# Reading an antibody interface on riboflavin kinase

A leucine projects from a helix of *Devosia riboflavina* riboflavin kinase, our target, and the starting antibody rings it with light-chain residues. The heavy chain faces a neighbouring stretch rich in lysine and arginine.

Target sequence: MGIRLSGCVIHGDKRGRKLGFPTANLSIAPGVELPPDGVYSCIVWLPGQTTHHGATASVGNNPTFDDVKERRVEIYIHDFDGTLYGHELNICLLTRLRDMRRFSGLDDLTGQTERDVAQSRAMLAHHALTGLLP

Starting antibody Fv: VH: QVQLVQSGAEVKKPGASVKVSCKASGYTFTAYEMNWMRQAPGQGLEWMGWINPSESHTTYADKFQGRVTFTLDTSISTAYMELSRLRSDDTAVYYCARQGDYEQYFDYWGQGTLVTVSS VL: DVVMTQSPLSLPVTLGQPASISCRSSQSLLHRGGKTYLHWYLQKPGQSPQLLIYLGSNRASGVPDRFSGSGSGTDFTLKISRVEAEDVGVYYCMQALYWPYTFGQGTKLEIK

Structure prediction before any mutation:
């Protein structure tokens, strides 16, 4: 079920934290193919944990940053506010919610993020994911 | 004490490129986005874009897309702005500025770098 | 792009008198999270800009309390209750809700 990825958190987004959606950028091993660009409903495991957290991830160039030469995996973990820097995460991308797009500003970004998280939570509530292991 | 120190004035011919440096001190360089603005003689301020030092991710205002490049050297806490294919209307003072709390206001500015483009 | 319109563009003021600068945006600057993304900067002669007011009404560090910002939505005002010689320069409003960030044309304050 889903697309499995792993990586180390290399930084957090200070702006996202202040807006209520702290995200983590993952360092993915060289040579690993990323899934198609988009925003995904997903689950994530922290090191040493066998229970997962619900999450929302973006894969590919983030239009907010206009960096067309780099593909990134950025993750917002639902209901989690701990420190992620330096942790290795195991993730499972489940449902692709939408294409990547550019935003016209902070209000547009925040509004879309709220909708993405709401869709991700709804998808996760519809699927019994109990007992999945990293 | 936060301080942004820019490179000195430049005189360029049309068609050339210019690279302006902005050395940061007094704070954690990778914790704040660096923005670039310019101000043509007798005119107001214009935002050119930003770079996130922790990711090297850039955002360019559409007007400058394809002509401007932001880069970093985090080992010396320095940001760079390079503008290519210069025209006479690129004559301006160029500023770097740190994006403060909530990432959307500029709390510290460099002293400015005059770039003059003339034939 | 969001258009920021300042008035007046030139503001001669007698020392010790109040001053008021208007800024209007072509779109509301109220973010869905309740903050208003309007900032004010002062560029003194020969200097780079410096932050005066952020998020509509908050004074930046070291800014005297004779400066105040007000307004909401699309209409904003910077007030100086008693103008001093050191207040001379060009005042800019900036919106930071939409990308690209945009500035007003500037208001040049002079002592007459």

Every structure and binding outcome here comes from a predictive model, and none is measured. Antibody residues carry H: or L: for the heavy or light chain, while target residues, such as that leucine, Leu106, have no prefix. Numbering runs sequentially along each chain.

## 1. Around CDR-H2

What happens when H:W50K, H:S54E and H:T58V arrive together? The set is predicted to be tolerated, with no gain, so the start remains the running best.

Beforehand, H:Trp50 lies against Arg15, H:Ser54 meets His11, and H:Thr58 grazes Phe65 and Asp66. The model cannot place this candidate reliably, so contacts do not explain the tie.

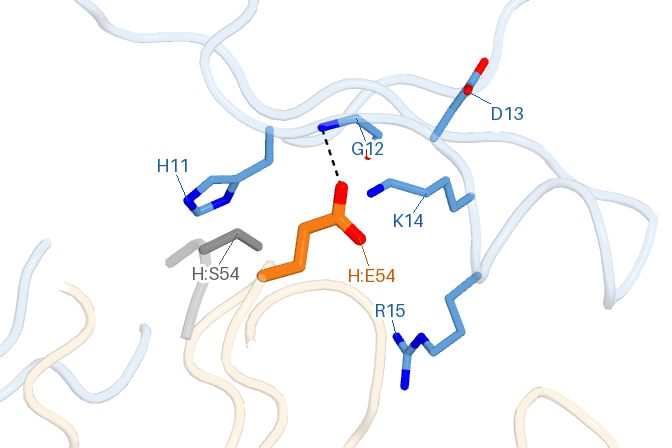
H:S54E near target His11, Lys14 and Arg15, with the old side chain gray, the new one orange and the target's residues blue. Here and below, any dashes link polar atoms that lie close in one sampled model; only those that persist from model to model count as bonds in the text.

## 2. Charges opposite the lysines

Does the basic helix welcome H:A31D with H:Y102R? This candidate is less likely to bind, by the model, and is dropped.

H:Ala31 only brushes Lys14, while H:Tyr102 rests on Lys18. Arginine might repel that lysine, but the new pose is uncertain and the two mutations cannot be separated.

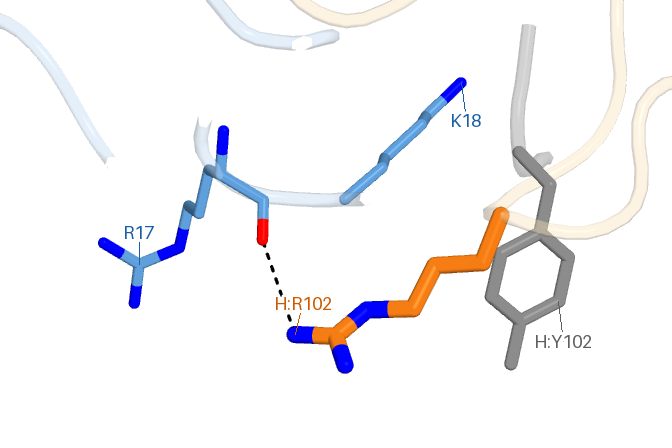
H:Y102R beside target Arg17 and Lys18.

## 3. Redistributing bulk

What about H:S54D, H:E55W and H:H57G? The trio is predicted to be helpful and becomes the running best.

H:Glu55 hydrogen-bonds to Asn25 but sits near the like-charged Glu74, whereas its replacement, tryptophan, lies against Asn62 and Arg72. Positions H:54 and H:57 loosen their contacts with His11 and Phe65, respectively. Trading repulsion for a broad aromatic surface may help, although no single mutation can claim the credit.

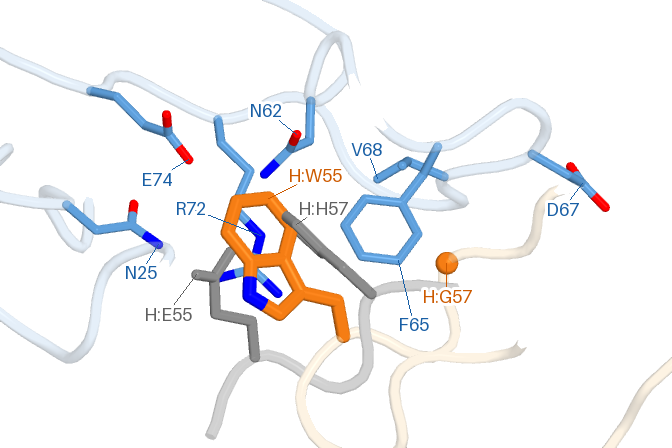
H:E55W and H:H57G among target Asn25, Asn62, Phe65, Arg72 and Glu74.

## 4. Mutations in both chains

Can H:D54S and H:G57H restore two starting residues while L:Y37W enlarges a ring? The combination is predicted to be very damaging and is set aside.

In the running best, H:Asp54 and H:Gly57 make only glancing contacts, and L:Tyr37 leans on Leu106. Either larger side chain could cause crowding, but there is no dependable pose to check.

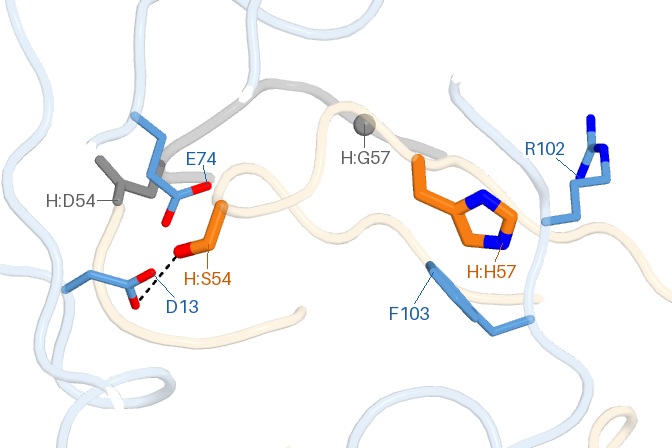
H:D54S and H:G57H, with the old binder laid onto the new pose, near target Asp13, Glu74, Arg102 and Phe103.

## 5. An acid in CDR-H3

What does H:Y102D do alone? It is predicted to be harmless but no improvement, so tyrosine stays.

Aspartate keeps the ring's contacts with Arg15 and Lys18 and adds hydrogen bonds to their backbones. Elsewhere, L:Arg32 loses its salt bridge to Glu114, and H:Glu33 approaches the like-charged Asp13. These gains and losses may cancel.

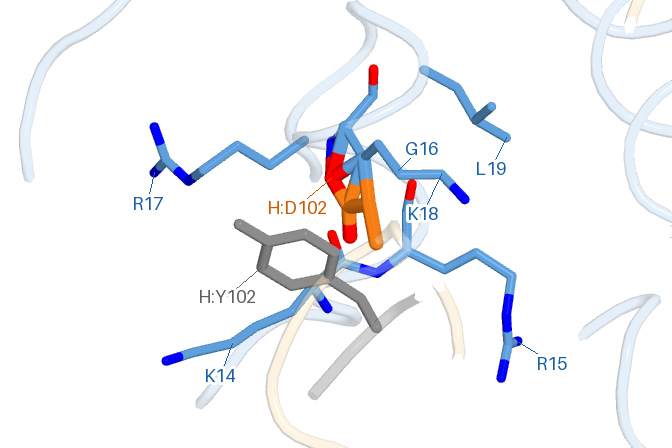
H:Y102D along the target stretch from Lys14 to Leu19.

## 6. Two heavy-chain loops

How do H:D54S and H:G57H fare alongside H:E103V? By the model, this candidate is far less likely to bind, and the running best stands.

Valine removes an acid at the edge of Lys18, while the other mutations alter light contacts with His11 and Phe65. No trustworthy pose emerges. Suspicion falls on the pair shared with candidate 4, though valine may contribute.

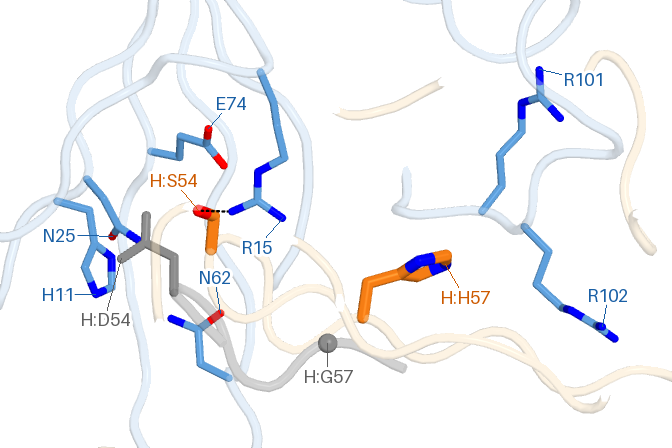
H:D54S and H:G57H, with the old binder overlaid on the new pose, amid target His11, Arg15, Asn25 and Glu74.

## 7. Histidine and isoleucine

What if H:Asp54 stays, and H:G57H comes with H:Q104I? The pair is predicted to be severely harmful and is discarded.

H:Gly57 skims Phe65 and H:Gln104 contacts Leu106, but their replacements cannot be placed with confidence. Each candidate that restores H:His57 has fared badly, always with other mutations present. Since the start accommodates histidine, one inference is that it competes for room with H:Trp55.

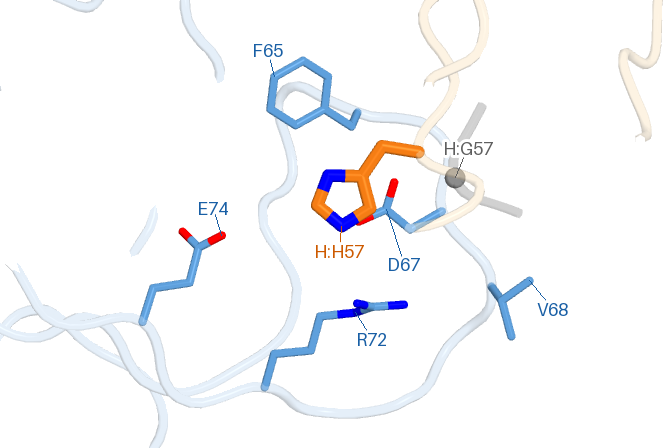
H:G57H near target Phe65, Asp67, Val68 and Arg72.

## 8. A ring in CDR-L1

Is there room for L:G33Y? The mutation is predicted to be strongly advantageous and joins the running best.

Glycine makes no lasting target contact. Tyrosine reaches Leu19, Thr110 and Glu114 and hydrogen-bonds to that glutamate, while L:Arg32 and L:Leu97 gain contacts with Asp107. Here the credit belongs to one mutation, probably because its ring fills vacant space between two helices while offering a polar tip.

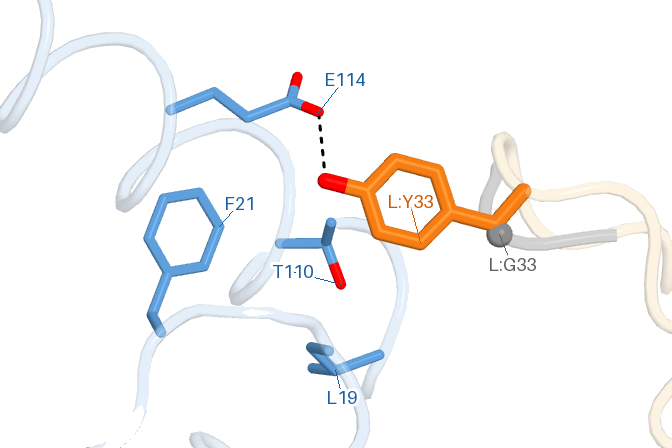
L:G33Y among target Leu19, Phe21, Thr110 and Glu114.

## 9. Methionine near Arg15

Does H:Q99M matter? The candidate is about as likely to bind, by the model, so glutamine is retained.

Both side chains scarcely reach Arg15. Nearby, H:Asp101 gains hydrogen bonds with Arg15 and H:Tyr102 meets Leu19, without a net benefit. Exchanging one neutral side chain for another seems to matter little here.

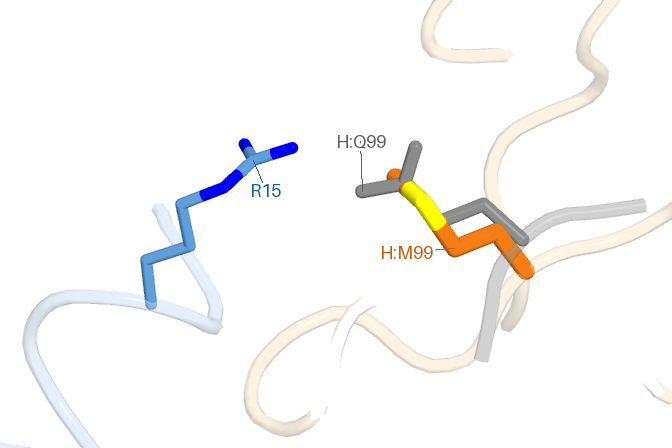
H:Q99M beside target Arg15.

## 10. Two threonines

What follows from the bulkier H:T58R and H:T59F? Together they are predicted to be harmful, and neither is kept.

The threonines hydrogen-bond to the target backbone, H:Thr58 at Asp66 and Asp67, and H:Thr59 at Thr64. In a shifted pose, arginine instead lies on Phe65 and phenylalanine on Arg102. The new packing apparently fails to repay the lost bonds.

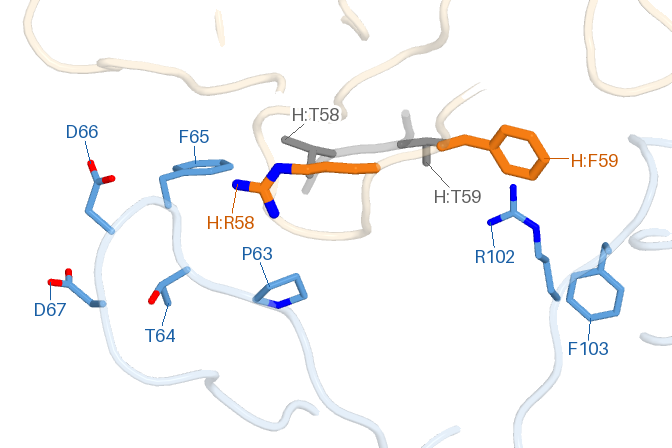
H:T58R and H:T59F by target Thr64, Phe65, Asp66, Asp67 and Arg102.

## 11. A pair of acids

How does H:A31D do when its partner is H:Q99E? This candidate is more likely to bind, by the model, and takes over as the running best.

H:Ala31 offers Lys14 a backbone hydrogen bond, whereas aspartate forms a salt bridge. H:Glu99 turns a faint contact with Arg15 into another salt bridge. Charge matching plausibly explains the joint gain, which also makes H:Y102R the likelier culprit in candidate 2.

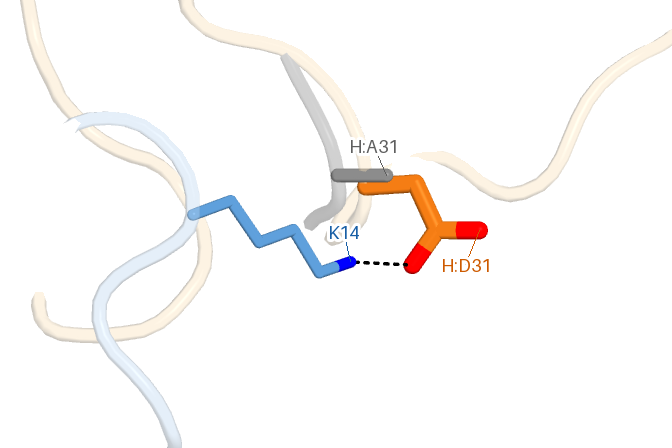
H:A31D opposite target Lys14.

## 12. A pair of glutamines

Would H:D54Q and H:Y102Q suit this polar surface? They are predicted to be damaging as a pair and are left behind.

By now H:Asp54 hydrogen-bonds to His11, and glutamine keeps the contact but loses the bond. At H:102, packing against Lys14 gives way to a slight touch on Lys18. Either loss could matter.

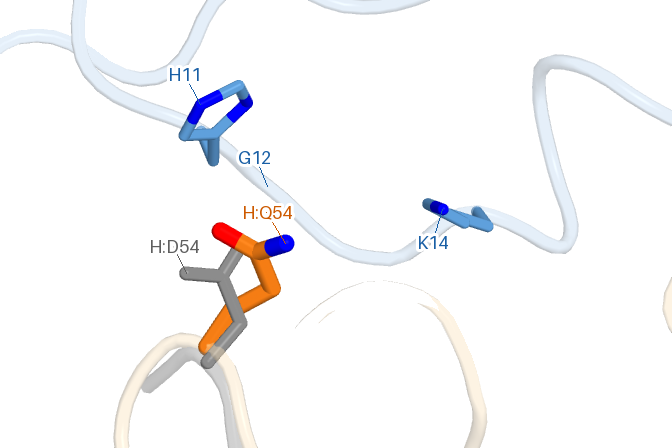
H:D54Q near target His11, Gly12 and Lys14.

## 13. Both CDR3 loops

What comes of H:D101W with L:Y98H? The model makes this candidate less likely to bind, so the running best holds.

H:Asp101 hardly meets Lys18, while tryptophan settles on Lys14. The pose shifts, and Lys14 loses its salt bridge with H:Asp31 and its contact with H:Tyr102. At L:98, histidine only grazes Ser104, where tyrosine sits snugly. Tryptophan may displace useful partners, but its effect is not isolated.

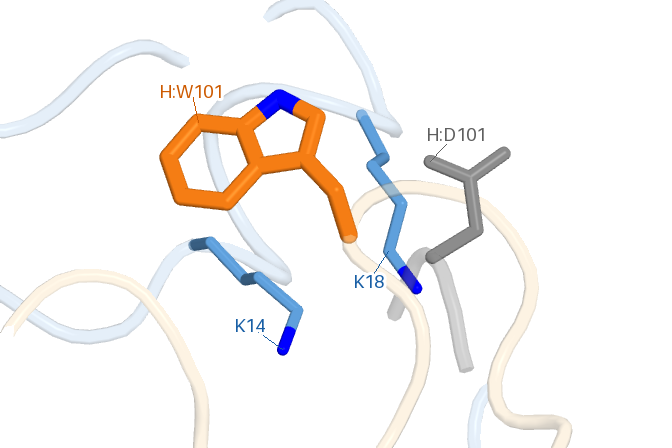
H:D101W with target Lys14 and Lys18.

## 14. Lysine in CDR-L1

Can a flexible chain stand in for a ring, as in L:Y37K? The mutation is predicted to be highly damaging, and tyrosine remains.

L:Tyr37 presses against Leu106, which lysine scarcely reaches. L:Trp99 also loses its contact with that leucine, suggesting that the tyrosine supports a hydrophobic enclosure that a charged side chain cannot maintain.

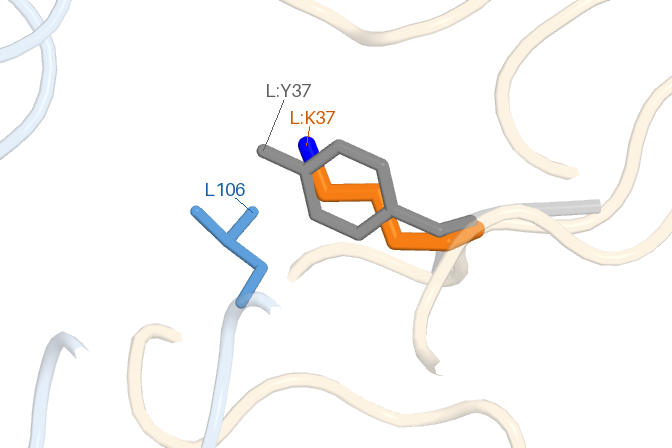
L:Y37K next to target Leu106.

## What this target wants

Candidate 11 is the overall best and is far more likely to bind than the start, by the model. It carries H:A31D, H:S54D, H:E55W, H:H57G, H:Q99E and L:G33Y, and its interface is predicted with confidence.

Final sequence: VH: QVQLVQSGAEVKKPGASVKVSCKASGYTFTDYEMNWMRQAPGQGLEWMGWINPDWSGTTYADKFQGRVTFTLDTSISTAYMELSRLRSDDTAVYYCAREGDYEQYFDYWGQGTLVTVSS VL: DVVMTQSPLSLPVTLGQPASISCRSSQSLLHRYGKTYLHWYLQKPGQSPQLLIYLGSNRASGVPDRFSGSGSGTDFTLKISRVEAEDVGVYYCMQALYWPYTFGQGTKLEIK

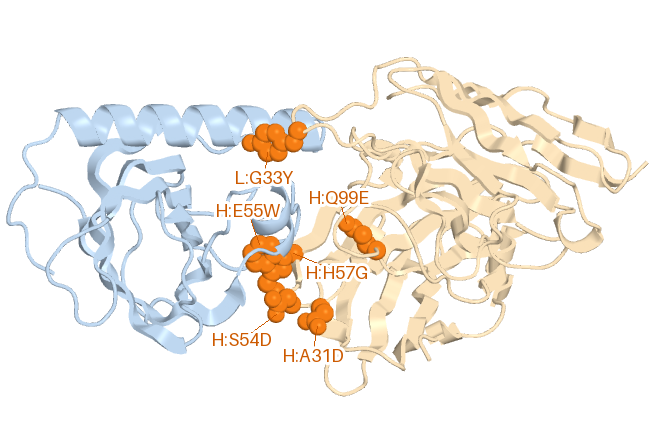
The whole final complex, with the target pale blue, the binder pale orange and side chains that differ from the start as orange spheres.

In the light chain, the predictions favor aromatics: L:Tyr37 and L:Trp99 around Leu106, and L:Tyr33 spanning Leu19 and Glu114. Beside them, L:His31 hydrogen-bonds to Thr110, and L:Arg32 pairs with Asp107 and Glu114.

In the heavy chain, they favor acids facing the basic helix, with H:Asp31 at Lys14, H:Glu33 and H:Glu99 at Arg15, and H:Glu103 at Lys18. In CDR-H2 they prefer H:Asp54 at His11, bulky H:Trp55 combined with tiny H:Gly57, and small polar residues at H:58 and H:59 that bond to the target backbone.

The clearest thing to avoid is lysine at L:37. With less certainty, because these mutations come in groups, the predictions also discourage histidine at H:57 alongside H:Trp55, arginine at H:102, and extra bulk at H:58, H:59 or H:101.